# Mutating a minibinder against a bacterial tRNA methyltransferase

The target was a bacterial tRNA (guanosine(18)-2'-O)-methyltransferase: MKTDQEILEYLLTYATENKQELFKEVIEHRTNHITVVLEDIFQPHNASAVLRSCDVFGIQNVHIIENYNKYKLNPKVVMGASKWINITKYNGKEDNTLRCINQLKEQGYKIIATTPHEKDFLISEIPLEQKTALLFGTELQGLSKIALENADGFVKIPMYGFTESLNISVSAAISLYEISKRLKNSTINWQLTDEEKLQQMLIWTKKIVKRSDLLINKFNTSVE

The starting design was an 84-residue minibinder: NREADIALANQYYSAAYRILEYLRDQPDPNEEDAKAAYALLQAQSDFSMYVEMDDDEELARALRRLKRVGRSFSRLMRRRYGVF

The two are predicted to dock like this:
Amino acid sequence: MKTDQEILEYLLTYATENKQELFKEVIEHRTNHITVVLEDIFQPHNASAVLRSCDVFGIQNVHIIENYNKYKLNPKVVMGASKWINITKYNGKEDNTLRCINQLKEQGYKIIATTPHEKDFLISEIPLEQKTALLFGTELQGLSKIALENADGFVKIPMYGFTESLNISVSAAISLYEISKRLKNSTINWQLTDEEKLQQMLIWTKKIVKRSDLLINKFNTSVE
Amino acid sequence: NREADIALANQYYSAAYRILEYLRDQPDPNEEDAKAAYALLQAQSDFSMYVEMDDDEELARALRRLKRVGRSFSRLMRRRYGVF
């Protein structure tokens, strides 16, 4: 059977040269060293803005916890950014927050809760040597008790002269800007591995190549 | 009209992200410029909320603020970086 690398090379022949070049450039700036968790976010513009921040700052994986609210997007805000981000939803019958957190810890992520009140760190001070998941809560109530109790640490978003609380989407943008800046100025191996790049390139290419499932089947059966 | 206003808001939103992406890659980025981008993101977020709520009075107010913040941002970026 054909390898994933062979399948990718085959499918790319059906994409424009501009798209191929874009994918090859963008993949080098993506990271799994940082991931984002949205717990029960409900306003479409907020979810959309966070995903746009993730795309801009190279955060490849986003985790959506749906205990009480279904995640929704505003197309006029997200502007297609969600197409390029891997989204994992946790919307089973019970303990979605705990399941998400435990799965991320099992993958080696330190769980850092964002909060307006208590802090172990300012965003500029978070140790980044370990892979880190940033948790953002609902617009009205913040993070759940379960999320706060199972976090490894807390970070407070700095306030820069605002007389009102920052919107959750702006808080995410500030956080990801600061963290991505620190990662790019560090010695941390934050880029995707070769295997992660291969798998991500396949995901993106399958999304833009019409009938990719049929083309893959045809390619796999062409053993002669 | 509303479609034109949404398009303008998206132009400002994109500009804010472009400057933050640029500043992220600078060795000593200007914090004032980052804060200007944050203000624009906040103004756009408020505008988008009122579009979703379909509240014409608050939408008009949010749009006026977005335009004011957007013009101030554009003037700063032009002065600081030229065409942006």
């Amino acid at each position: 059977m054909k390898t994933d690398q062979e399948i990718l090379e085959y499918l790319l022949t059906y994409a424009t040269e501009n798209k191929q070049e874009l994918f090859k450039e963008v993949i080098e700036h993506r990271t799994n060293h940082i991931t984002v968790v949205l717990e029960d976010i409900f306003q479409p513009h907020n979810a959309s803005a966070v995903l746009r921040s993730c795309d801009v700052f190279g955060i490849q994986n986003v985790h959506i916890i749906e205990n009480y609210n279904k995640y929704k997007l505003n197309p006029k805000v997200v502007m297609g950014a969600s197409k390029w981000i891997n989204i994992t939803k946790y919307n089973g019958k019970e303990d979605n927050t705990l399941r998400c957190i435990n799965q991320l810890k099992e993958q080696g992520y330190k769980i850092i809760a964002t909060t307006p009140h208590e802090k172990d760190f300012l965003i500029s001070e978070i140790p980044l040597e370990q892979k880190t998941a940033l948790l953002f809560g609902t617009e009205l109530q913040g993070l759940s008790k379960i999320a706060l109790e199972n976090a490894d640490g807390f970070v407070k978003i700095p306030m820069y002269g605002f007389t009102e609380s920052l919107n959750i989407s702006v808080s995410a943008a500030i956080s990801l800007y600061e963290i991505s800046k620190r990662l790019k100025n560090s010695t941390i191996n934050w880029q995707l591995t070769d295997e992660e790049k291969l798998q991500q390139m396949l995901i993106w290419t399958k999304k833009i190549v019409k009938r990719s499932d049929l083309l893959i089947n045809k390619f796999n059966t062409s053993v002669e | 009209n509303r479609e034109a206003d949404i398009a303008l808001a998206n132009q400002y939103y994109s500009a804010a992200y472009r400057i933050l992406e640029y500043l992220r890659d600078q060795p000593d980025p200007n914090e004032e410029d980052a804060k200007a981008a944050y203000a624009l993101l906040q103004a756009q977020s408020d505008f988008s909320m009122y579009v979703e709520m379909d509240d014409d009075e608050e939408l008009a107010r949010a749009l006026r603020r977005l335009k004011r913040v957007g013009r101030s941002f554009s003037r700063l970026m032009r002065r600081r970086y030229g065409v942006f």

The binder's first helix lay against target Arg52, Ser53, Val56, Phe57 and the helix bearing Tyr177 and Lys184. Its second helix reached target His45 and the loop from Tyr160 to Asn167. All structures and outcomes here were computed, and none was measured. Each mutation was made in the binder, on the best design so far, called the template.

## Trial 1

Arginine 24 was changed to glutamate. The arginine hydrogen-bonded to the backbone of target Val56 and lay against Phe57, Tyr177, Ser180, Lys181 and the like-charged Lys184. Predicted binding was far worse than the template's, and no reliable pose emerged. An acid might seem suited to those lysines, but arginine's reach probably mattered more.

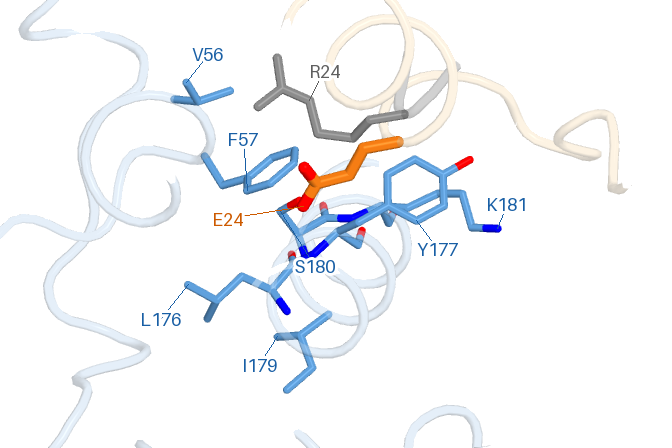
Arginine 24 to glutamate, overlaid on the template's pose near Val56, Phe57 and Tyr177, with the old side chain gray, the new one orange and target residues blue. Only one of the repeated predictions is pictured each time, with dashes for its possible hydrogen bonds; some don't hold up in repeat predictions, and the text doesn't count them.

## Trial 2

Lysine 35, which rested on target Tyr160, became arginine. Modelled binding held steady. The arginine made no consistent contact with the target, suggesting that the lysine's contact was worth little.

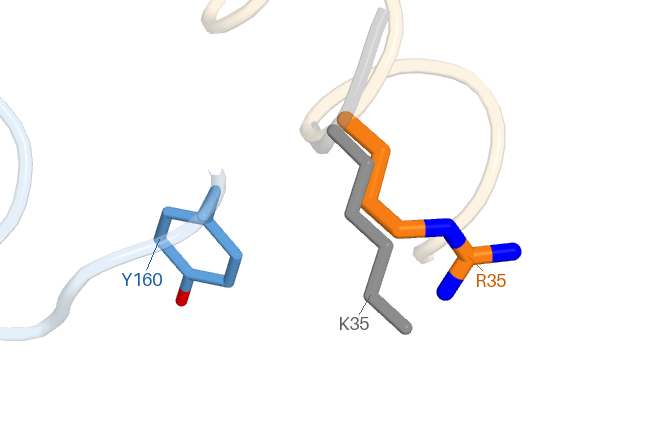
Lysine 35 to arginine, with target Tyr160.

## Trial 3

Leucine 41, which grazed target Val170 and Ala173, became aspartate. The modelled complex was severely destabilized and could not be placed with confidence. A charge beside these nonpolar residues was probably costly, and aspartate also favors helices less than leucine does.

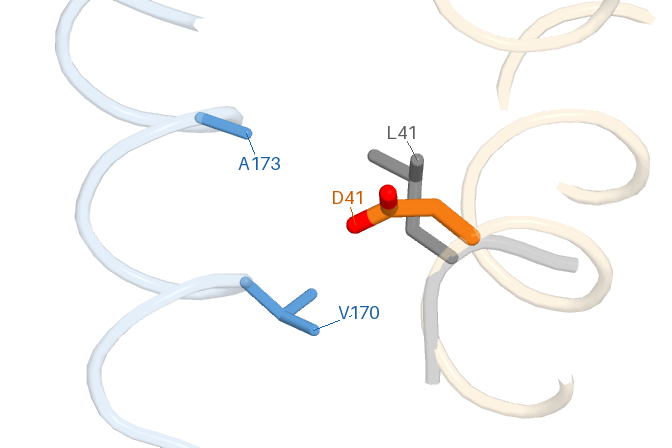
Leucine 41 to aspartate, overlaid on the template's pose near target Val170 and Ala173.

## Trial 4

Arginine 24, spanning target Val56 to Lys184, was changed to phenylalanine. Predicted affinity fell sharply, leaving no dependable pose. Aromatic bulk apparently could not replace a flexible chain with a hydrogen-bonding tip, even beside target Phe57 and Tyr177.

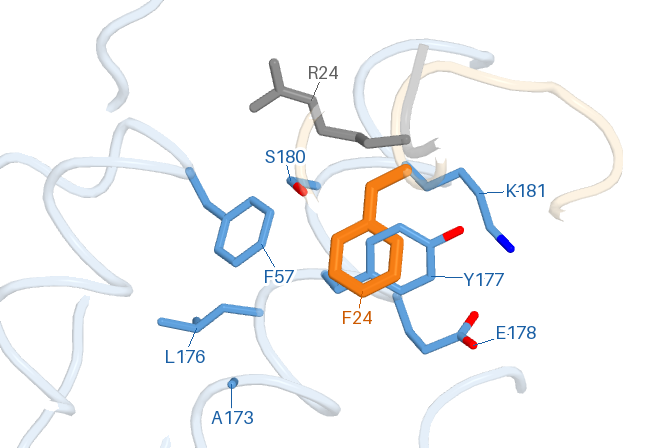
Arginine 24 to phenylalanine, overlaid on the template's pose near target Phe57, Tyr177 and Lys181.

## Trial 5

Leucine 41, at the edge of target Val170 and Ala173, became isoleucine. The variant was predicted to bind about as strongly as the template, which was retained. Isoleucine settled against target Ser169 and Val170. Taken with the aspartate, this suggested that nonpolar character mattered more than exact shape.

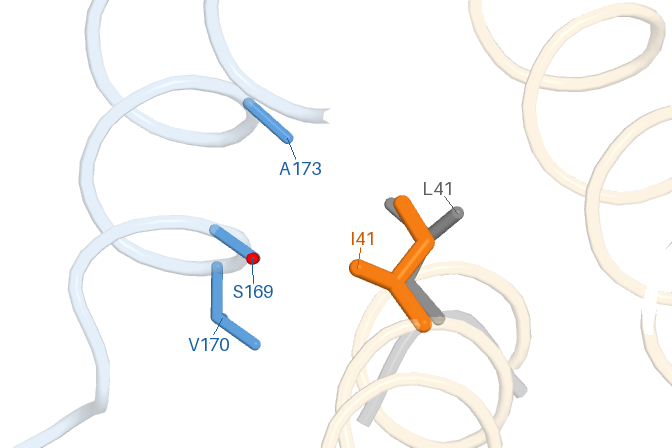
Leucine 41 to isoleucine, with target Ser169, Val170 and Ala173.

## Trial 6

Glutamate 52 was changed to aspartate. The glutamate lay against target Pro44 and His45, hydrogen-bonding to Asn74 and to both the side chain and backbone of His45. The computed outcome was a large loss, with no trustworthy pose. The charge was unchanged, so the shorter side chain probably could not reach those partners.

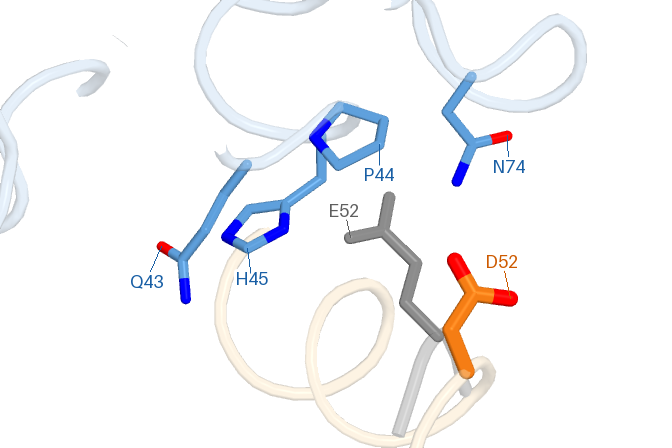
Glutamate 52 to aspartate, overlaid on the template's pose near target Pro44, His45 and Asn74.

## Trial 7

Glutamine 42, which touched target Val170 and hydrogen-bonded to the Asn167 backbone, became serine. Predicted binding was on par with the template's. The serine lost that bond and only brushed Val170, but binder Ser45 gained a hydrogen bond to target Ser169, perhaps compensating.

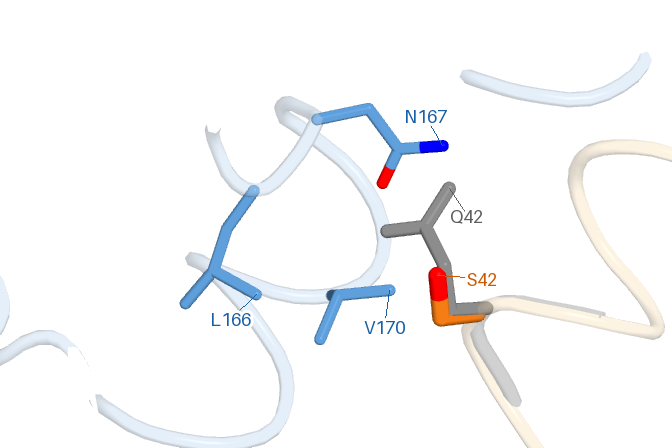
Glutamine 42 to serine, with target Leu166, Asn167 and Val170.

## Trial 8

Tyrosine 17 was changed to leucine. The tyrosine lay against target Arg52, Ser53 and Val56, hydrogen-bonding to Ser53 and the Ala49 backbone. Modelled binding was essentially unchanged. Leucine kept contact with Arg52 and Val56, while binder Tyr13 lost touch with target Val77. The hydrogen bonds seemed dispensable, given suitable nonpolar packing.

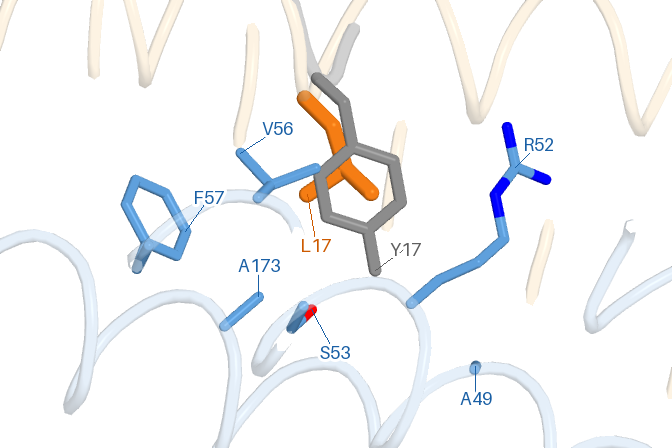
Tyrosine 17 to leucine, with target Ala49, Arg52, Ser53 and Val56.

## Trial 9

Arginine 24, bonded to the target's Val56 backbone and close to Lys181 and Lys184, became aspartate. The modelled complex was strongly destabilized, its pose uncertain. As with glutamate, opposite charge did not appear to make up for lost length and hydrogen-bond donors.

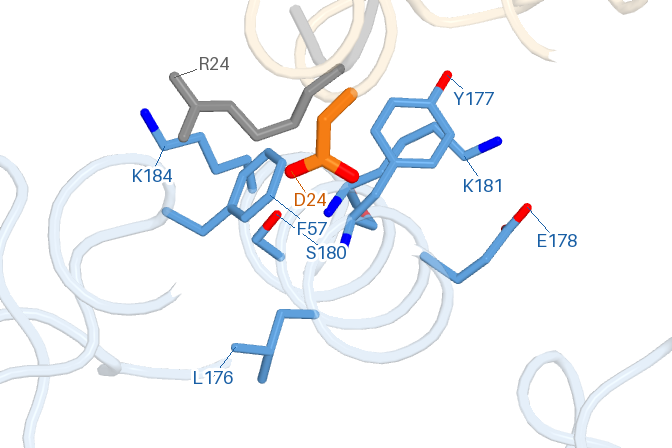
Arginine 24 to aspartate, overlaid on the template's pose near target Tyr177, Lys181 and Lys184.

## Trial 10

Tyrosine 17, seated against target Arg52, Ser53 and Val56, became arginine. Predicted affinity dropped steeply, and no convincing pose was found. Unlike leucine, arginine would bring a positive charge into a partly nonpolar spot beside target Arg52, a likely source of the penalty.

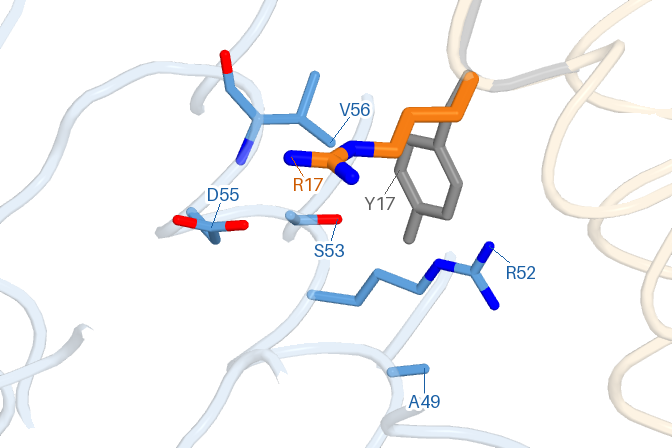
Tyrosine 17 to arginine, overlaid on the template's pose near target Arg52, Ser53 and Val56.

## Trial 11

Glutamate 52, the hydrogen-bonding partner of target His45 and Asn74, became threonine. Binding was predicted to be much weaker than the template's, without a reliable pose. Threonine, like aspartate, was probably too short, and it also lacked the charge.

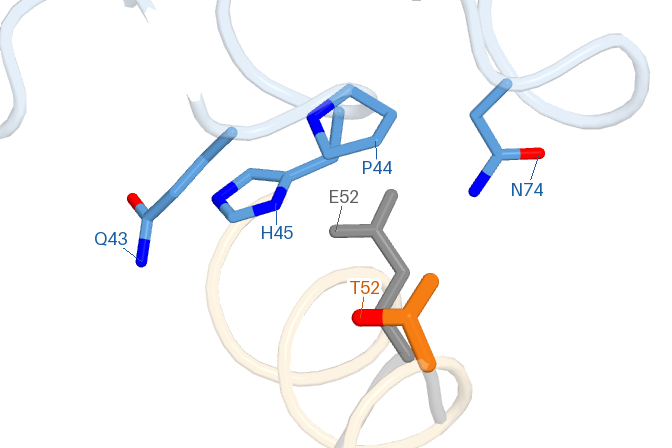
Glutamate 52 to threonine, overlaid on the template's pose near target His45 and Asn74.

## Trial 12

Methionine 49, which rested on target His45, became lysine. The computed outcome was a gain, and this variant became the template. Lysine kept the His45 contact, and binder Ser45 now also nestled against target Asn167. These small differences did not clearly explain the gain.

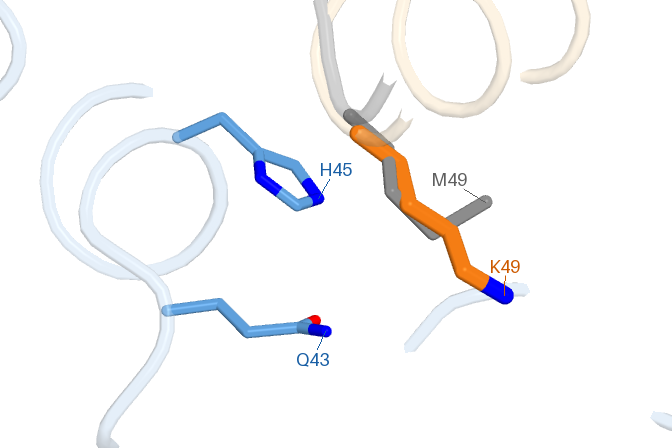
Methionine 49 to lysine, with target Gln43 and His45.

## Trial 13

Leucine 20, which lay against target Phe57 and Tyr177, became alanine. Predicted binding was far worse than that of the new template, and the binder could not be confidently placed. Trimming to a methyl group probably left a gap against the aromatic rings.

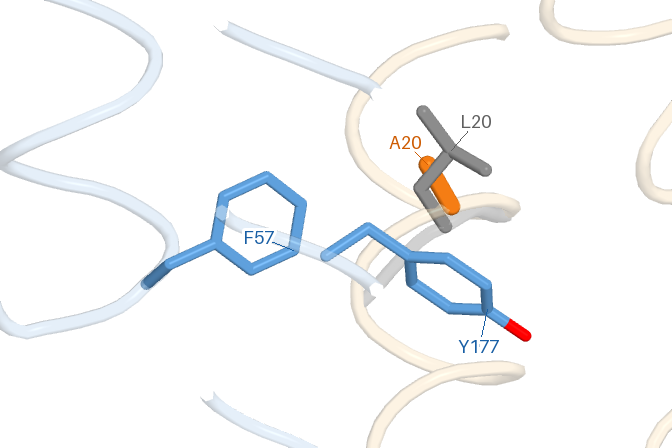
Leucine 20 to alanine, overlaid on the template's pose near target Phe57 and Tyr177.

## Trial 14

Tyrosine 17, hydrogen-bonded to target Ala49 and Ser53 and touching Arg52 and Val56, became methionine. Modelled binding weakened. Methionine contacted target Ser53, Val56 and Phe57 but not Arg52, while binder Tyr13 gained a hydrogen bond to the Ala49 backbone and lost Val77. Leucine had also given up the tyrosine's hydrogen bonds, so the missing Arg52 contact or greater flexibility seemed likelier causes, although the templates differed.

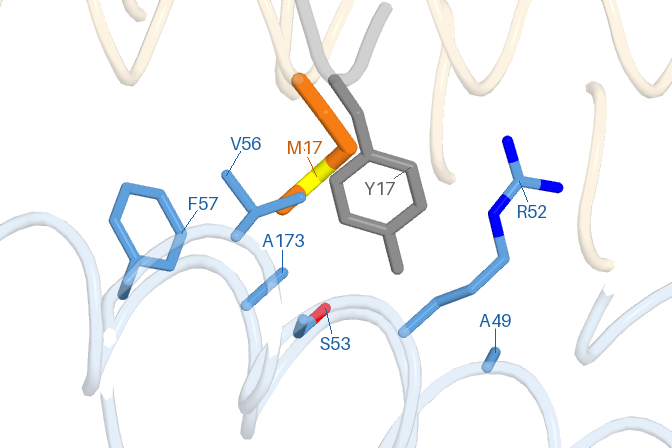
Tyrosine 17 to methionine, with target Arg52, Ser53, Val56 and Phe57.

## Trial 15

Arginine 24 was changed to glutamate, now alongside binder Lys49. In this template the arginine kept its bond to target Val56 and its contacts from Tyr177 to Lys184, but missed Phe57. The modelled complex was again greatly destabilized, with no credible pose. Arginine's value evidently did not depend on touching Phe57.

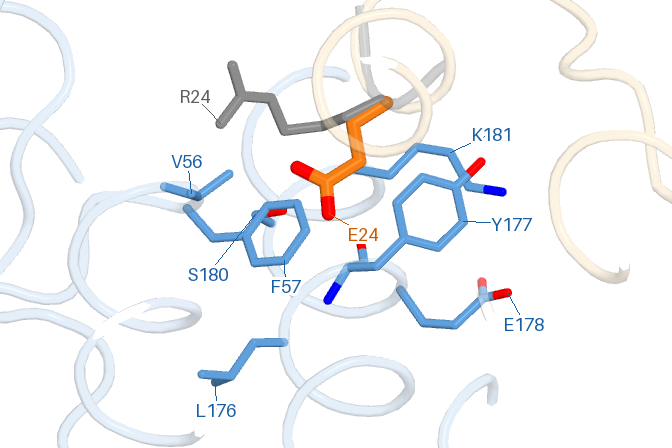
Arginine 24 to glutamate, overlaid on the template's pose near target Val56, Tyr177 and Lys181.

## Trial 16

Tyrosine 13, which lay against target Ala49, Arg52 and Val77, became phenylalanine. Predicted affinity increased, and the mutation joined Lys49 in the template. The ring kept the same neighbors, and binder Arg24 regained contact with target Phe57. The hydroxyl had made no hydrogen bond to the target in the preceding template, so removing it may have eased burial of the ring.

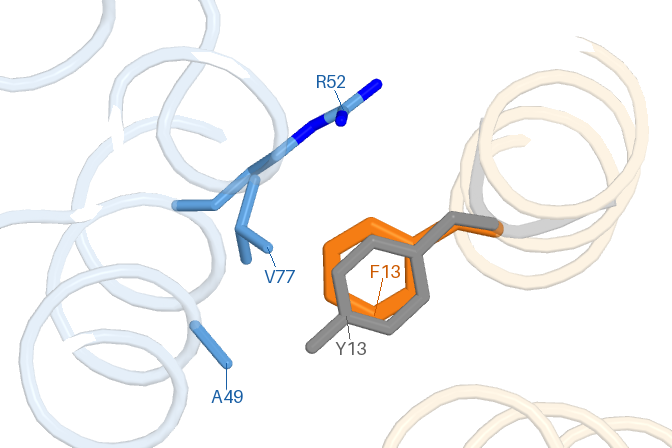
Tyrosine 13 to phenylalanine, with target Ala49, Arg52 and Val77.

## Trial 17

Lysine 35, now only skimming target Tyr160, became arginine. The variant was predicted to bind about as strongly as the template, and lysine stayed. This time arginine did rest on Tyr160, again suggesting that this contact counted for little.

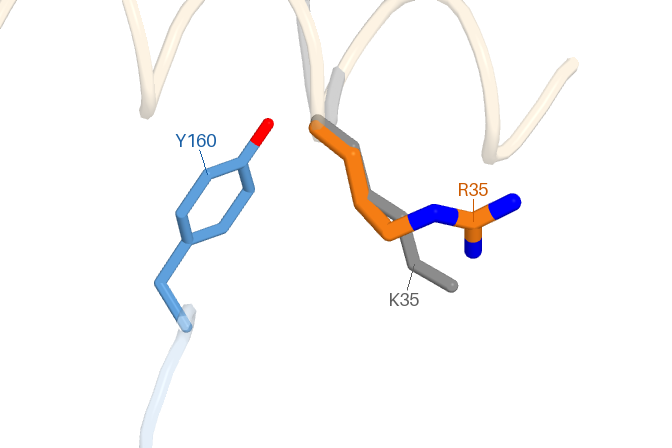
Lysine 35 to arginine, with target Tyr160.

## Trial 18

Tyrosine 38, which contacted target Tyr160 and Ile174, became phenylalanine. The computed outcome was a gain, and the mutation was kept. The ring retained those neighbors and added target Phe162, Ala173 and Tyr177. Binder Ala34 met target Tyr160 and binder Lys35 met Phe162, while binder Arg24 lost Phe57. Without its hydroxyl, the ring probably sat more snugly in this hydrophobic pocket.

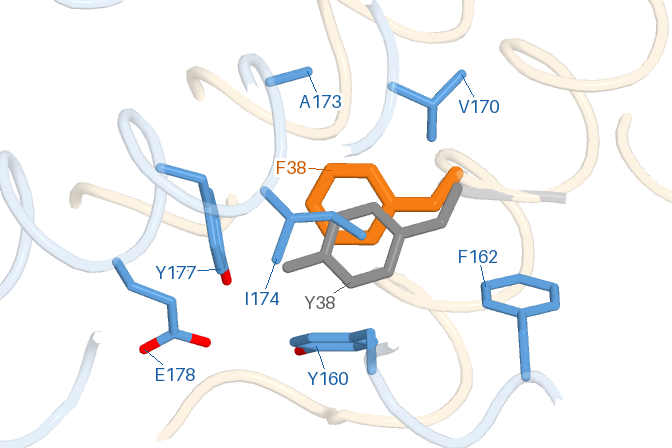
Tyrosine 38 to phenylalanine, with target Tyr160, Phe162, Ala173, Ile174 and Tyr177.

## The final design

The best design combined methionine 49 to lysine, tyrosine 13 to phenylalanine and tyrosine 38 to phenylalanine. It had a confidently modelled interface and was predicted to bind far better than the starting design.

Its sequence was: NREADIALANQYFSAAYRILEYLRDQPDPNEEDAKAAFALLQAQSDFSKYVEMDDDEELARALRRLKRVGRSFSRLMRRRYGVF

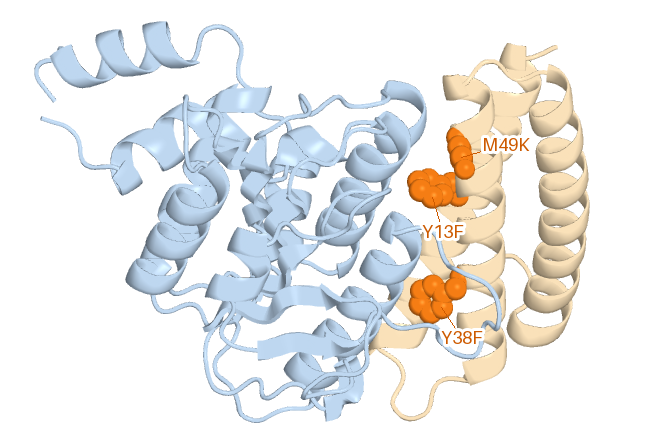
The final complex, with the target pale blue, the binder pale orange and the side chains that differ from the start as orange spheres.

## What this target wants from a binder

The predictions favored nonpolar side chains along the binder's contact face. Phenylalanine was preferred to tyrosine at position 13, against target Ala49, Arg52 and Val77, and at 38, among target Tyr160, Phe162, Ile174 and Tyr177. Position 20 needed leucine's bulk against target Phe57 and Tyr177. Position 17 accepted tyrosine or leucine, and 41 accepted leucine or isoleucine.

They also favored long polar side chains: binder Arg24 stretched along target Tyr177 to Lys184, and binder Glu52 reaching target His45 and Asn74. Lysine was preferred to methionine at 49, while positions 35 and 42 tolerated the substitutions tried.

The predictions argued against shortening binder residues 20 or 52, placing arginine or methionine at 17, or putting aspartate at 41. They also disfavored trading Arg24 for phenylalanine or an acid, however inviting the target's nearby lysines looked.